# Replacements in a nanobody against a Pseudomonas histidine kinase

The target was a histidine kinase from Pseudomonas, possibly a single domain of it.

Target sequence: MTSQRQDLSQQWLALLNDERALLLHAGQHHKKLVDEANALHRAQIINQAELGDLLEQADGALAYAVEALLDEGYGE

Starting nanobody, numbered sequentially rather than by an antibody scheme: QVQLVESGGGLVQAGGSLRLSCAASGYTSSIFNMGWYRQAPGKERELVAGIIISTGSTYYADSVKGRFTISRDNAKNTVYLQMNSLKPEDTAVYYCAAVDYSTPFGGYWGQGTQVTVSS

All structures and binding effects described here came from computation, and none from experiment.

## P104K

The first variant replaced the nanobody's P104, in CDR3, with lysine. The starting design had no reliable modelled pose, so the proline had no assignable contacts. The variant underperformed in silico. It also lacked a dependable pose, leaving no structural explanation, and the starting design remained the template, the best design so far on which each variant was built.

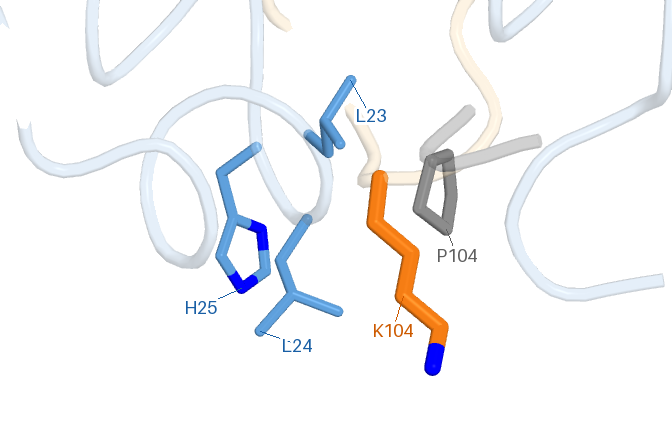
P104K beside target L23, L24 and H25, with the old side chain in gray, the new one in orange and the target's residues in blue. The close-ups each come from a single predicted structure, whose polar contacts are dashed; a bond that most other predictions lack is treated as absent in the text.

## F105P

The neighboring CDR3 residue, F105, likewise had no known partner and was changed to proline. This variant was superior by the score and became the template. A credible pose emerged, with P105 resting against target L69. Proline restricts the backbone, so it may have steadied the loop while offering the leucine a small nonpolar surface.

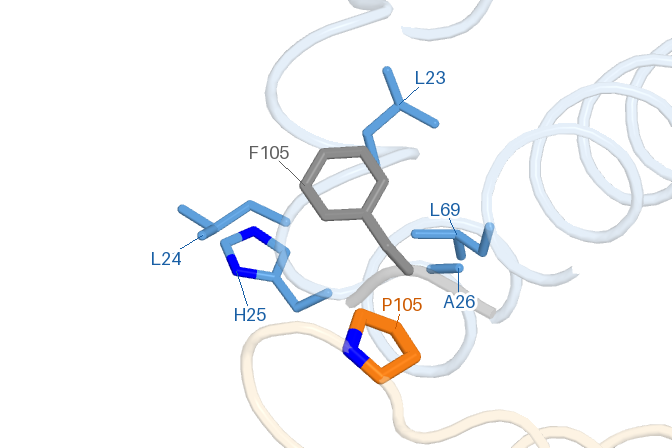
F105P near target L23 to A26 and L69, with the old binder laid onto the new pose.

## S54L

In CDR2, S54 made no consistent contact with the target and was replaced by leucine. Predicted affinity was much higher, and the replacement was kept. L54 lay against target H30, K31 and V34, while the nanobody's T55 gained packing and a hydrogen bond with target D59, and its F32 lost contact with target V66. Leucine probably reached a surface that serine could not cover: even charged or polar residues such as lysine and histidine offer carbon atoms to pack against.

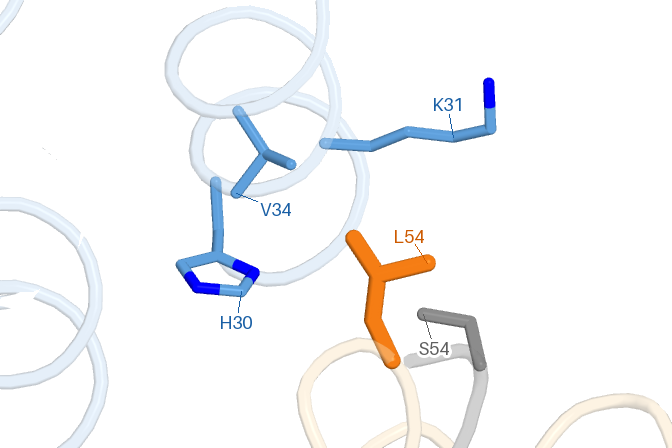
S54L with target H30, K31 and V34.

## Y101F

Y101 in CDR3 packed against target G27 and Q28 and hydrogen-bonded to Q28 through its own backbone. Phenylalanine removed only its hydroxyl. The variant was predicted to bind far more weakly and was set aside. The ring kept both packing contacts, but the hydrogen bond disappeared. Since that bond came from the backbone, any role of the hydroxyl was presumably indirect, perhaps in positioning the loop.

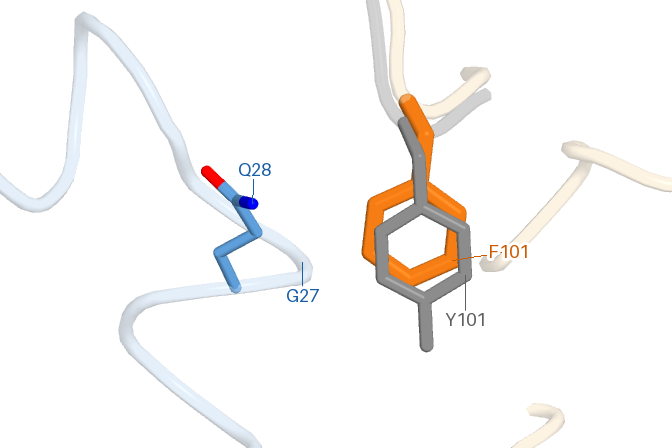
Y101F with target G27 and Q28.

## S57D

The CDR2 residue S57, which touched and hydrogen-bonded to target D59, was changed to aspartate. The result was markedly inferior by the score, so serine stayed. D57 still touched target D59, placing two negative charges close together, and repulsion was the likely cost. Farther away, the nanobody lost the bond from Y101 to target Q28 and the contact of T103 with target L24.

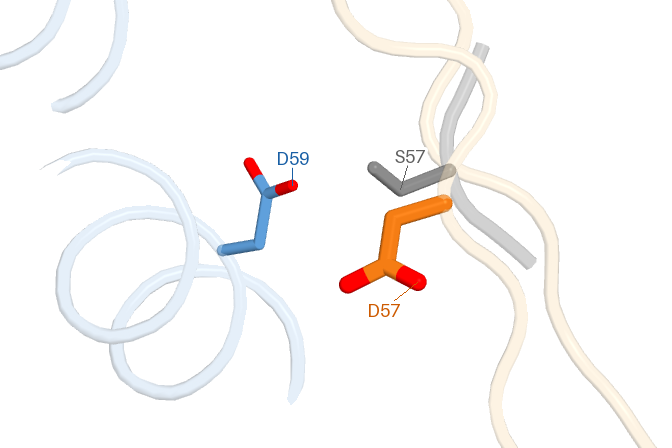
S57D with target D59.

## G107N

G107 in CDR3 only grazed target L70, Y74 and G75, and asparagine was put in its place. Predicted affinity was essentially unchanged, and the template kept its glycine. N107 hydrogen-bonded to the backbone of target L69 and packed against L70, while the nanobody's F32 and R45 picked up target V66 and Y74, respectively. The added contacts brought no net gain, possibly because burying a polar amide costs about as much as its bonding returns.

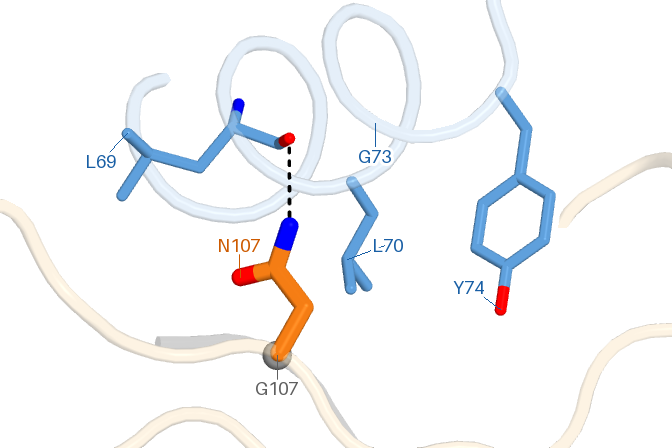
G107N with target L69, L70, G73 and Y74.

## T55Y

T55 in CDR2 sat against target D59 and hydrogen-bonded to it. It was exchanged for the much larger tyrosine. This variant badly underperformed in silico and was dropped. Y55 left the aspartate for target H30 and V34, and the nanobody's L54 lost both of those contacts, although its I52 gained one with H30. The ring appeared to give up a useful polar interaction only to compete for a surface already occupied.

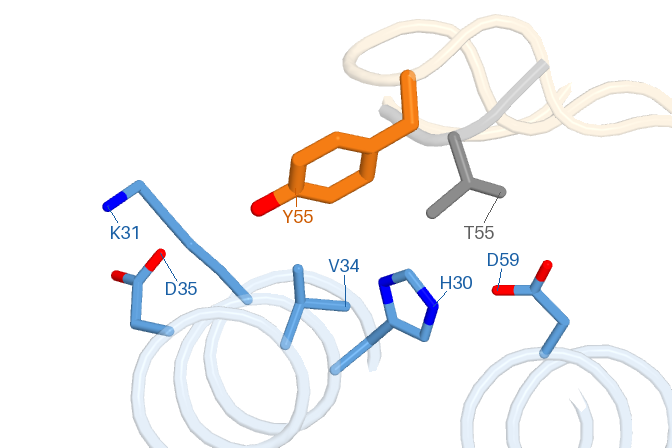
T55Y with target H30, K31, V34, D35 and D59.

## Y59H

The nanobody's Y59, in CDR2, rested on target A63 and was replaced by histidine. Binding was predicted to be much weaker, and tyrosine was retained. H59 still touched A63, but in CDR3, Y101 lost its bond to target Q28 and T103 its contact with target L24. The local contacts did not explain the drop, though a smaller, more polar ring may have seated the nanobody differently.

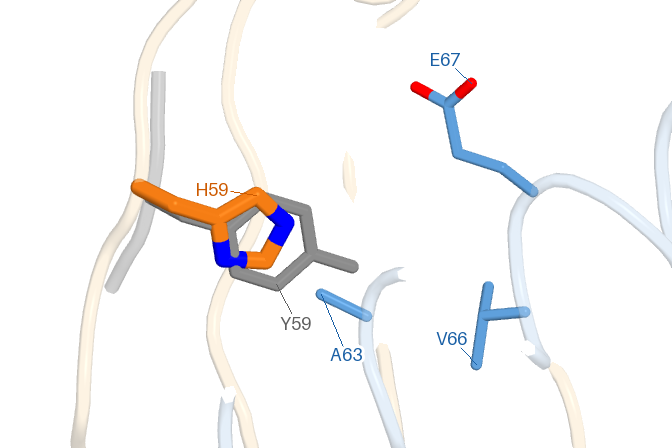
Y59H with target A63, V66 and E67.

## Y101D

The nanobody's Y101, with its packing against target G27 and Q28 and its backbone bond to Q28, was next changed to aspartate. Predicted affinity was lower, and the template stood. D101 lost the packing but kept the backbone bond and added another to the backbone of Q28. The nanobody's T103 also bonded to Q28, and its P105 reached target L24. These gains may have partly offset the missing ring, since the penalty was smaller than with phenylalanine.

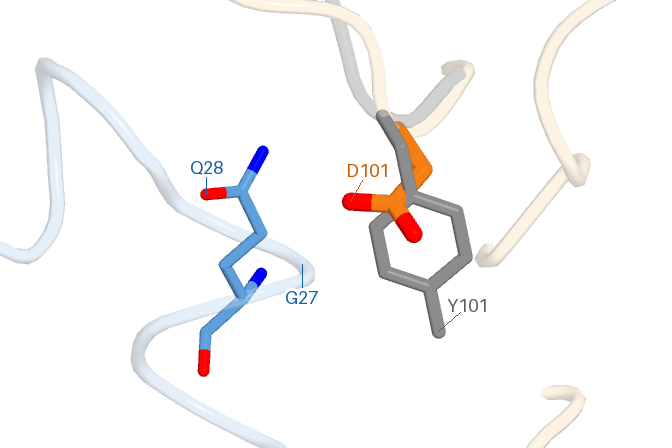
Y101D with target G27 and Q28.

## F32W

F32 in CDR1 nestled against target A26, G27 and L62, and was enlarged to tryptophan. By the score, the variant was far inferior, and it was discarded. No trustworthy pose remained, so new contacts could not be assigned. One plausible reading was that the double ring did not fit a space that suited phenylalanine.

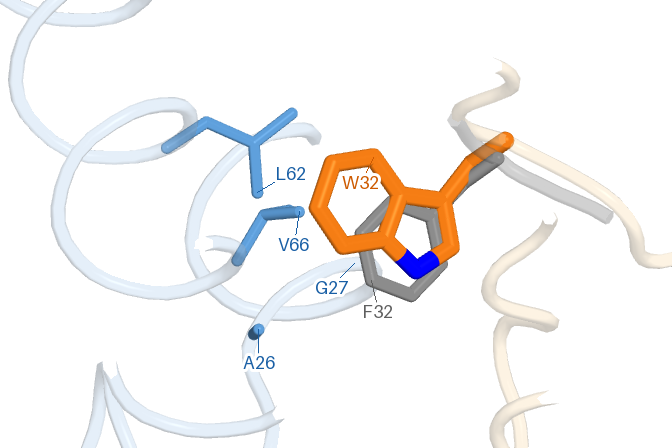
F32W near target A26, G27, L62 and V66, with the variant laid onto the earlier design's pose.

## Y101R

Arginine was then substituted for the nanobody's Y101, the residue lying on target G27 and Q28 and bonded to the latter. The variant was predicted to bind much more weakly and was not carried forward. R101 scarcely reached Q28, and the nanobody's T103 lost target L24. Taken together, the replacements here suggested that both ring packing and hydrogen bonding mattered: phenylalanine kept the first, aspartate the second, and arginine neither.

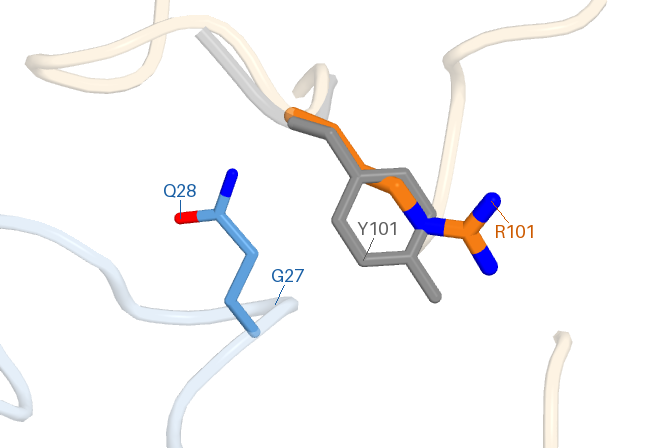
Y101R with target G27 and Q28.

## S57G

Changing the nanobody's S57 to glycine removed a side chain that packed against and hydrogen-bonded to target D59. The variant outperformed the template in silico and took its place. G57 only brushed the aspartate, so the serine's bond had evidently been dispensable. The contacts did not account for the gain, but glycine may have eased crowding or allowed a more favorable turn in CDR2.

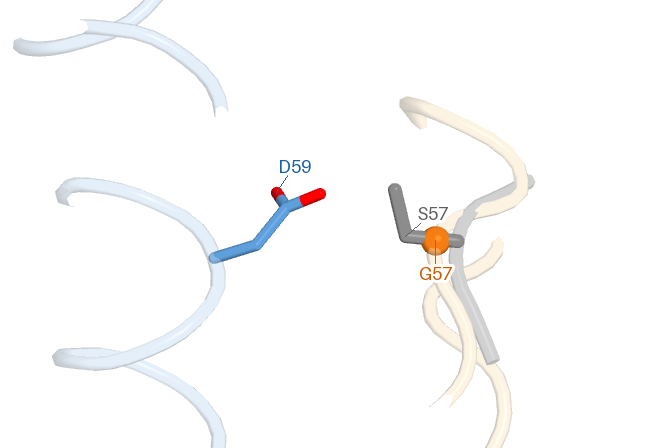
S57G with target D59.

## G57P

The nanobody's new G57, in faint contact with target D59, was replaced by proline. Predicted affinity was far lower, and glycine stayed. The complex no longer had a reliable pose. Proline permits few backbone angles and lacks an amide hydrogen, so it may have distorted the loop. Along with the serine and aspartate results, this pointed to a preference for a small, flexible, uncharged residue.

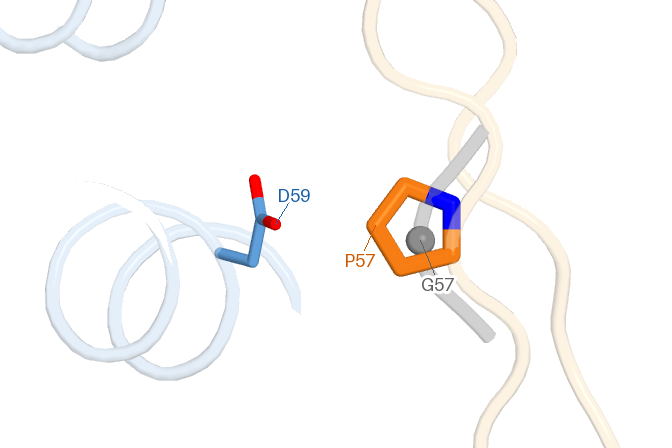
G57P with target D59.

## I52V

I52 in CDR2 packed against target D59 and L62. Valine shortened it by one carbon. The two designs were about equal by the score, and isoleucine was kept. V52 made the same contacts, suggesting that either branched, nonpolar side chain could serve.

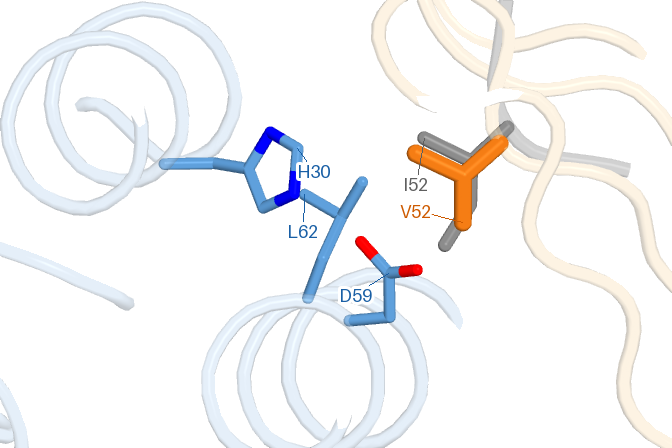
I52V with target H30, D59 and L62.

## P104F

The nanobody's P104, which by now lightly touched target L24, was changed to phenylalanine. The variant performed on a par with the template in silico and was not adopted. F104 packed against target L69, while the nanobody's Y101 lost its backbone bond to target Q28. The new hydrophobic contact may have balanced that loss, which also suggested that the bond was not essential in every setting.

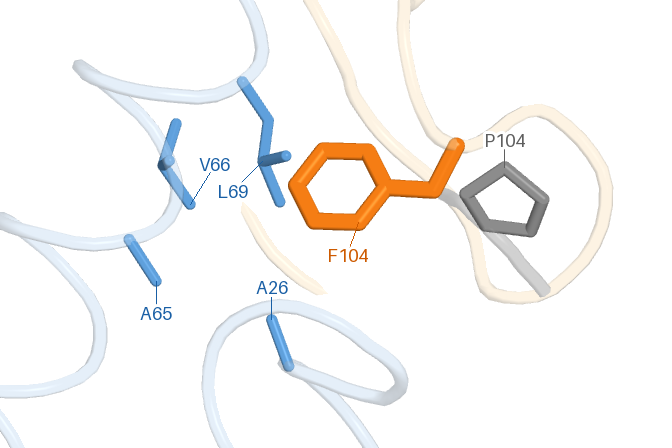
P104F near target A26, A65, V66 and L69, with the old binder laid onto the new pose.

## N33Y

N33 in CDR1 lay against target V66 and was replaced by tyrosine. This variant was predicted to bind more tightly and became the template. Y33 kept the contact with V66, which the nanobody's F32 regained and its V99 lost. The nanobody's Y59 also formed a hydrogen bond to target E67. An aromatic ring probably suited the nonpolar valine better than an amide did, though the neighboring adjustments may have contributed.

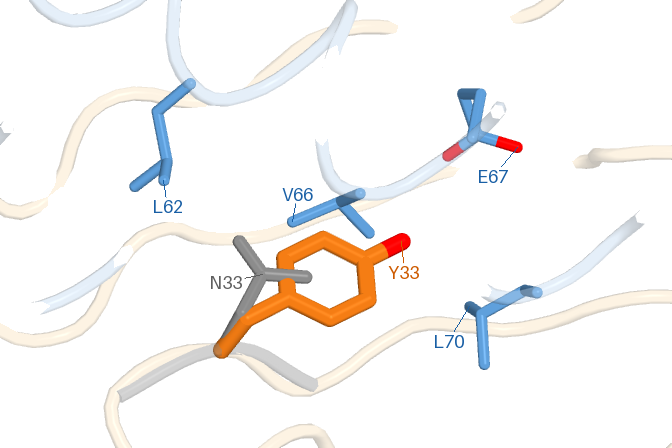
N33Y with target L62, V66, E67 and L70.

## Y33H

Histidine was tried in place of the nanobody's Y33, which covered target V66. It underperformed in silico, leaving tyrosine in the template. H33 still touched V66, so a change of partners did not explain the result. Like asparagine, histidine is smaller and more polar than tyrosine, and may have covered the valine less effectively.

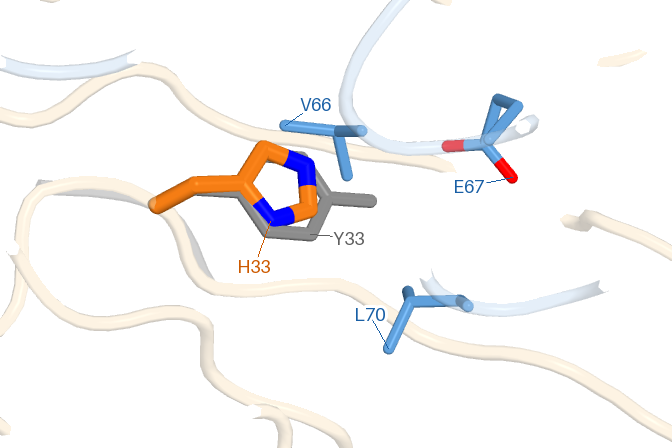
Y33H with target V66, E67 and L70.

## L54S

The nanobody's L54, packed against target H30, K31 and V34, was returned to serine. Predicted affinity was much lower, and leucine was retained. S54 made only glancing contact with H30, and the nanobody's L47 and T103 lost target E67 and H25, respectively. The reversal mirrored the earlier gain from S54L, supporting the inference that this patch needed a larger nonpolar side chain.

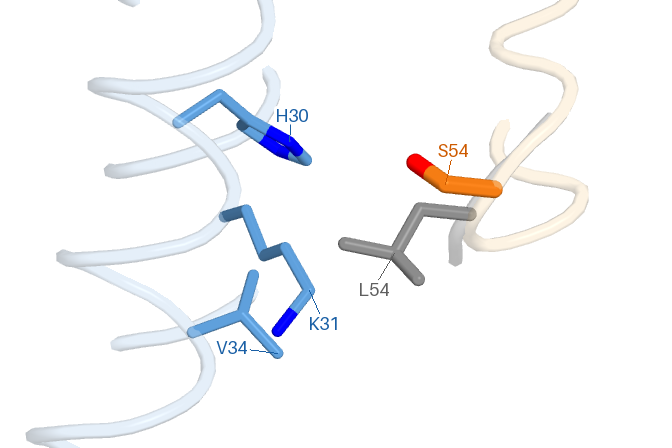
L54S with target H30, K31 and V34.

## The resulting design

The best design overall carried F105P, S54L, S57G and N33Y. It was far superior to the start by the score and had a confidently modelled interface.

Final sequence: QVQLVESGGGLVQAGGSLRLSCAASGYTSSIFYMGWYRQAPGKERELVAGIIILTGGTYYADSVKGRFTISRDNAKNTVYLQMNSLKPEDTAVYYCAAVDYSTPPGGYWGQGTQVTVSS

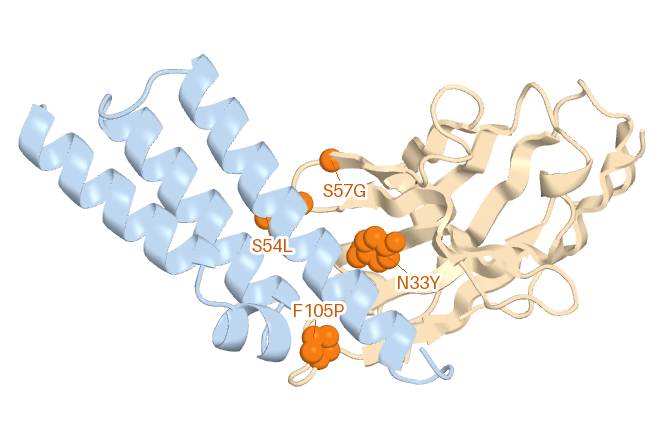
The final complex, with the target in pale blue, the nanobody in pale orange and the side chains that differ from the start as orange spheres.

## What the predictions favored

The predictions favored nonpolar coverage of a mostly helical site. On the nanobody, that meant leucine at 54 against target H30, K31 and V34; phenylalanine at 32 against target A26, G27, L62 and V66; tyrosine at 33 over target V66; and proline at 105 against target L69. Either isoleucine or valine served at 52.

Polar interactions accompanied this packing. The nanobody's T55 bonded to target D59, its Y59 rested on target A63 and bonded to E67, and its Y101 supplied both a ring and a backbone bond at target Q28. Its framework residues Y37, L47 and W109, with V99 and T103 in CDR3, completed the interface around target E67, L69, L70, Y74, L24 and H25, but were never varied.

The predictions preferred glycine at nanobody position 57, and disfavored both proline and a negative charge there, beside target D59. They also argued against extra bulk at nanobody positions 32 and 55, serine at 54, histidine at 33 or 59, and every tested alternative to tyrosine at 101.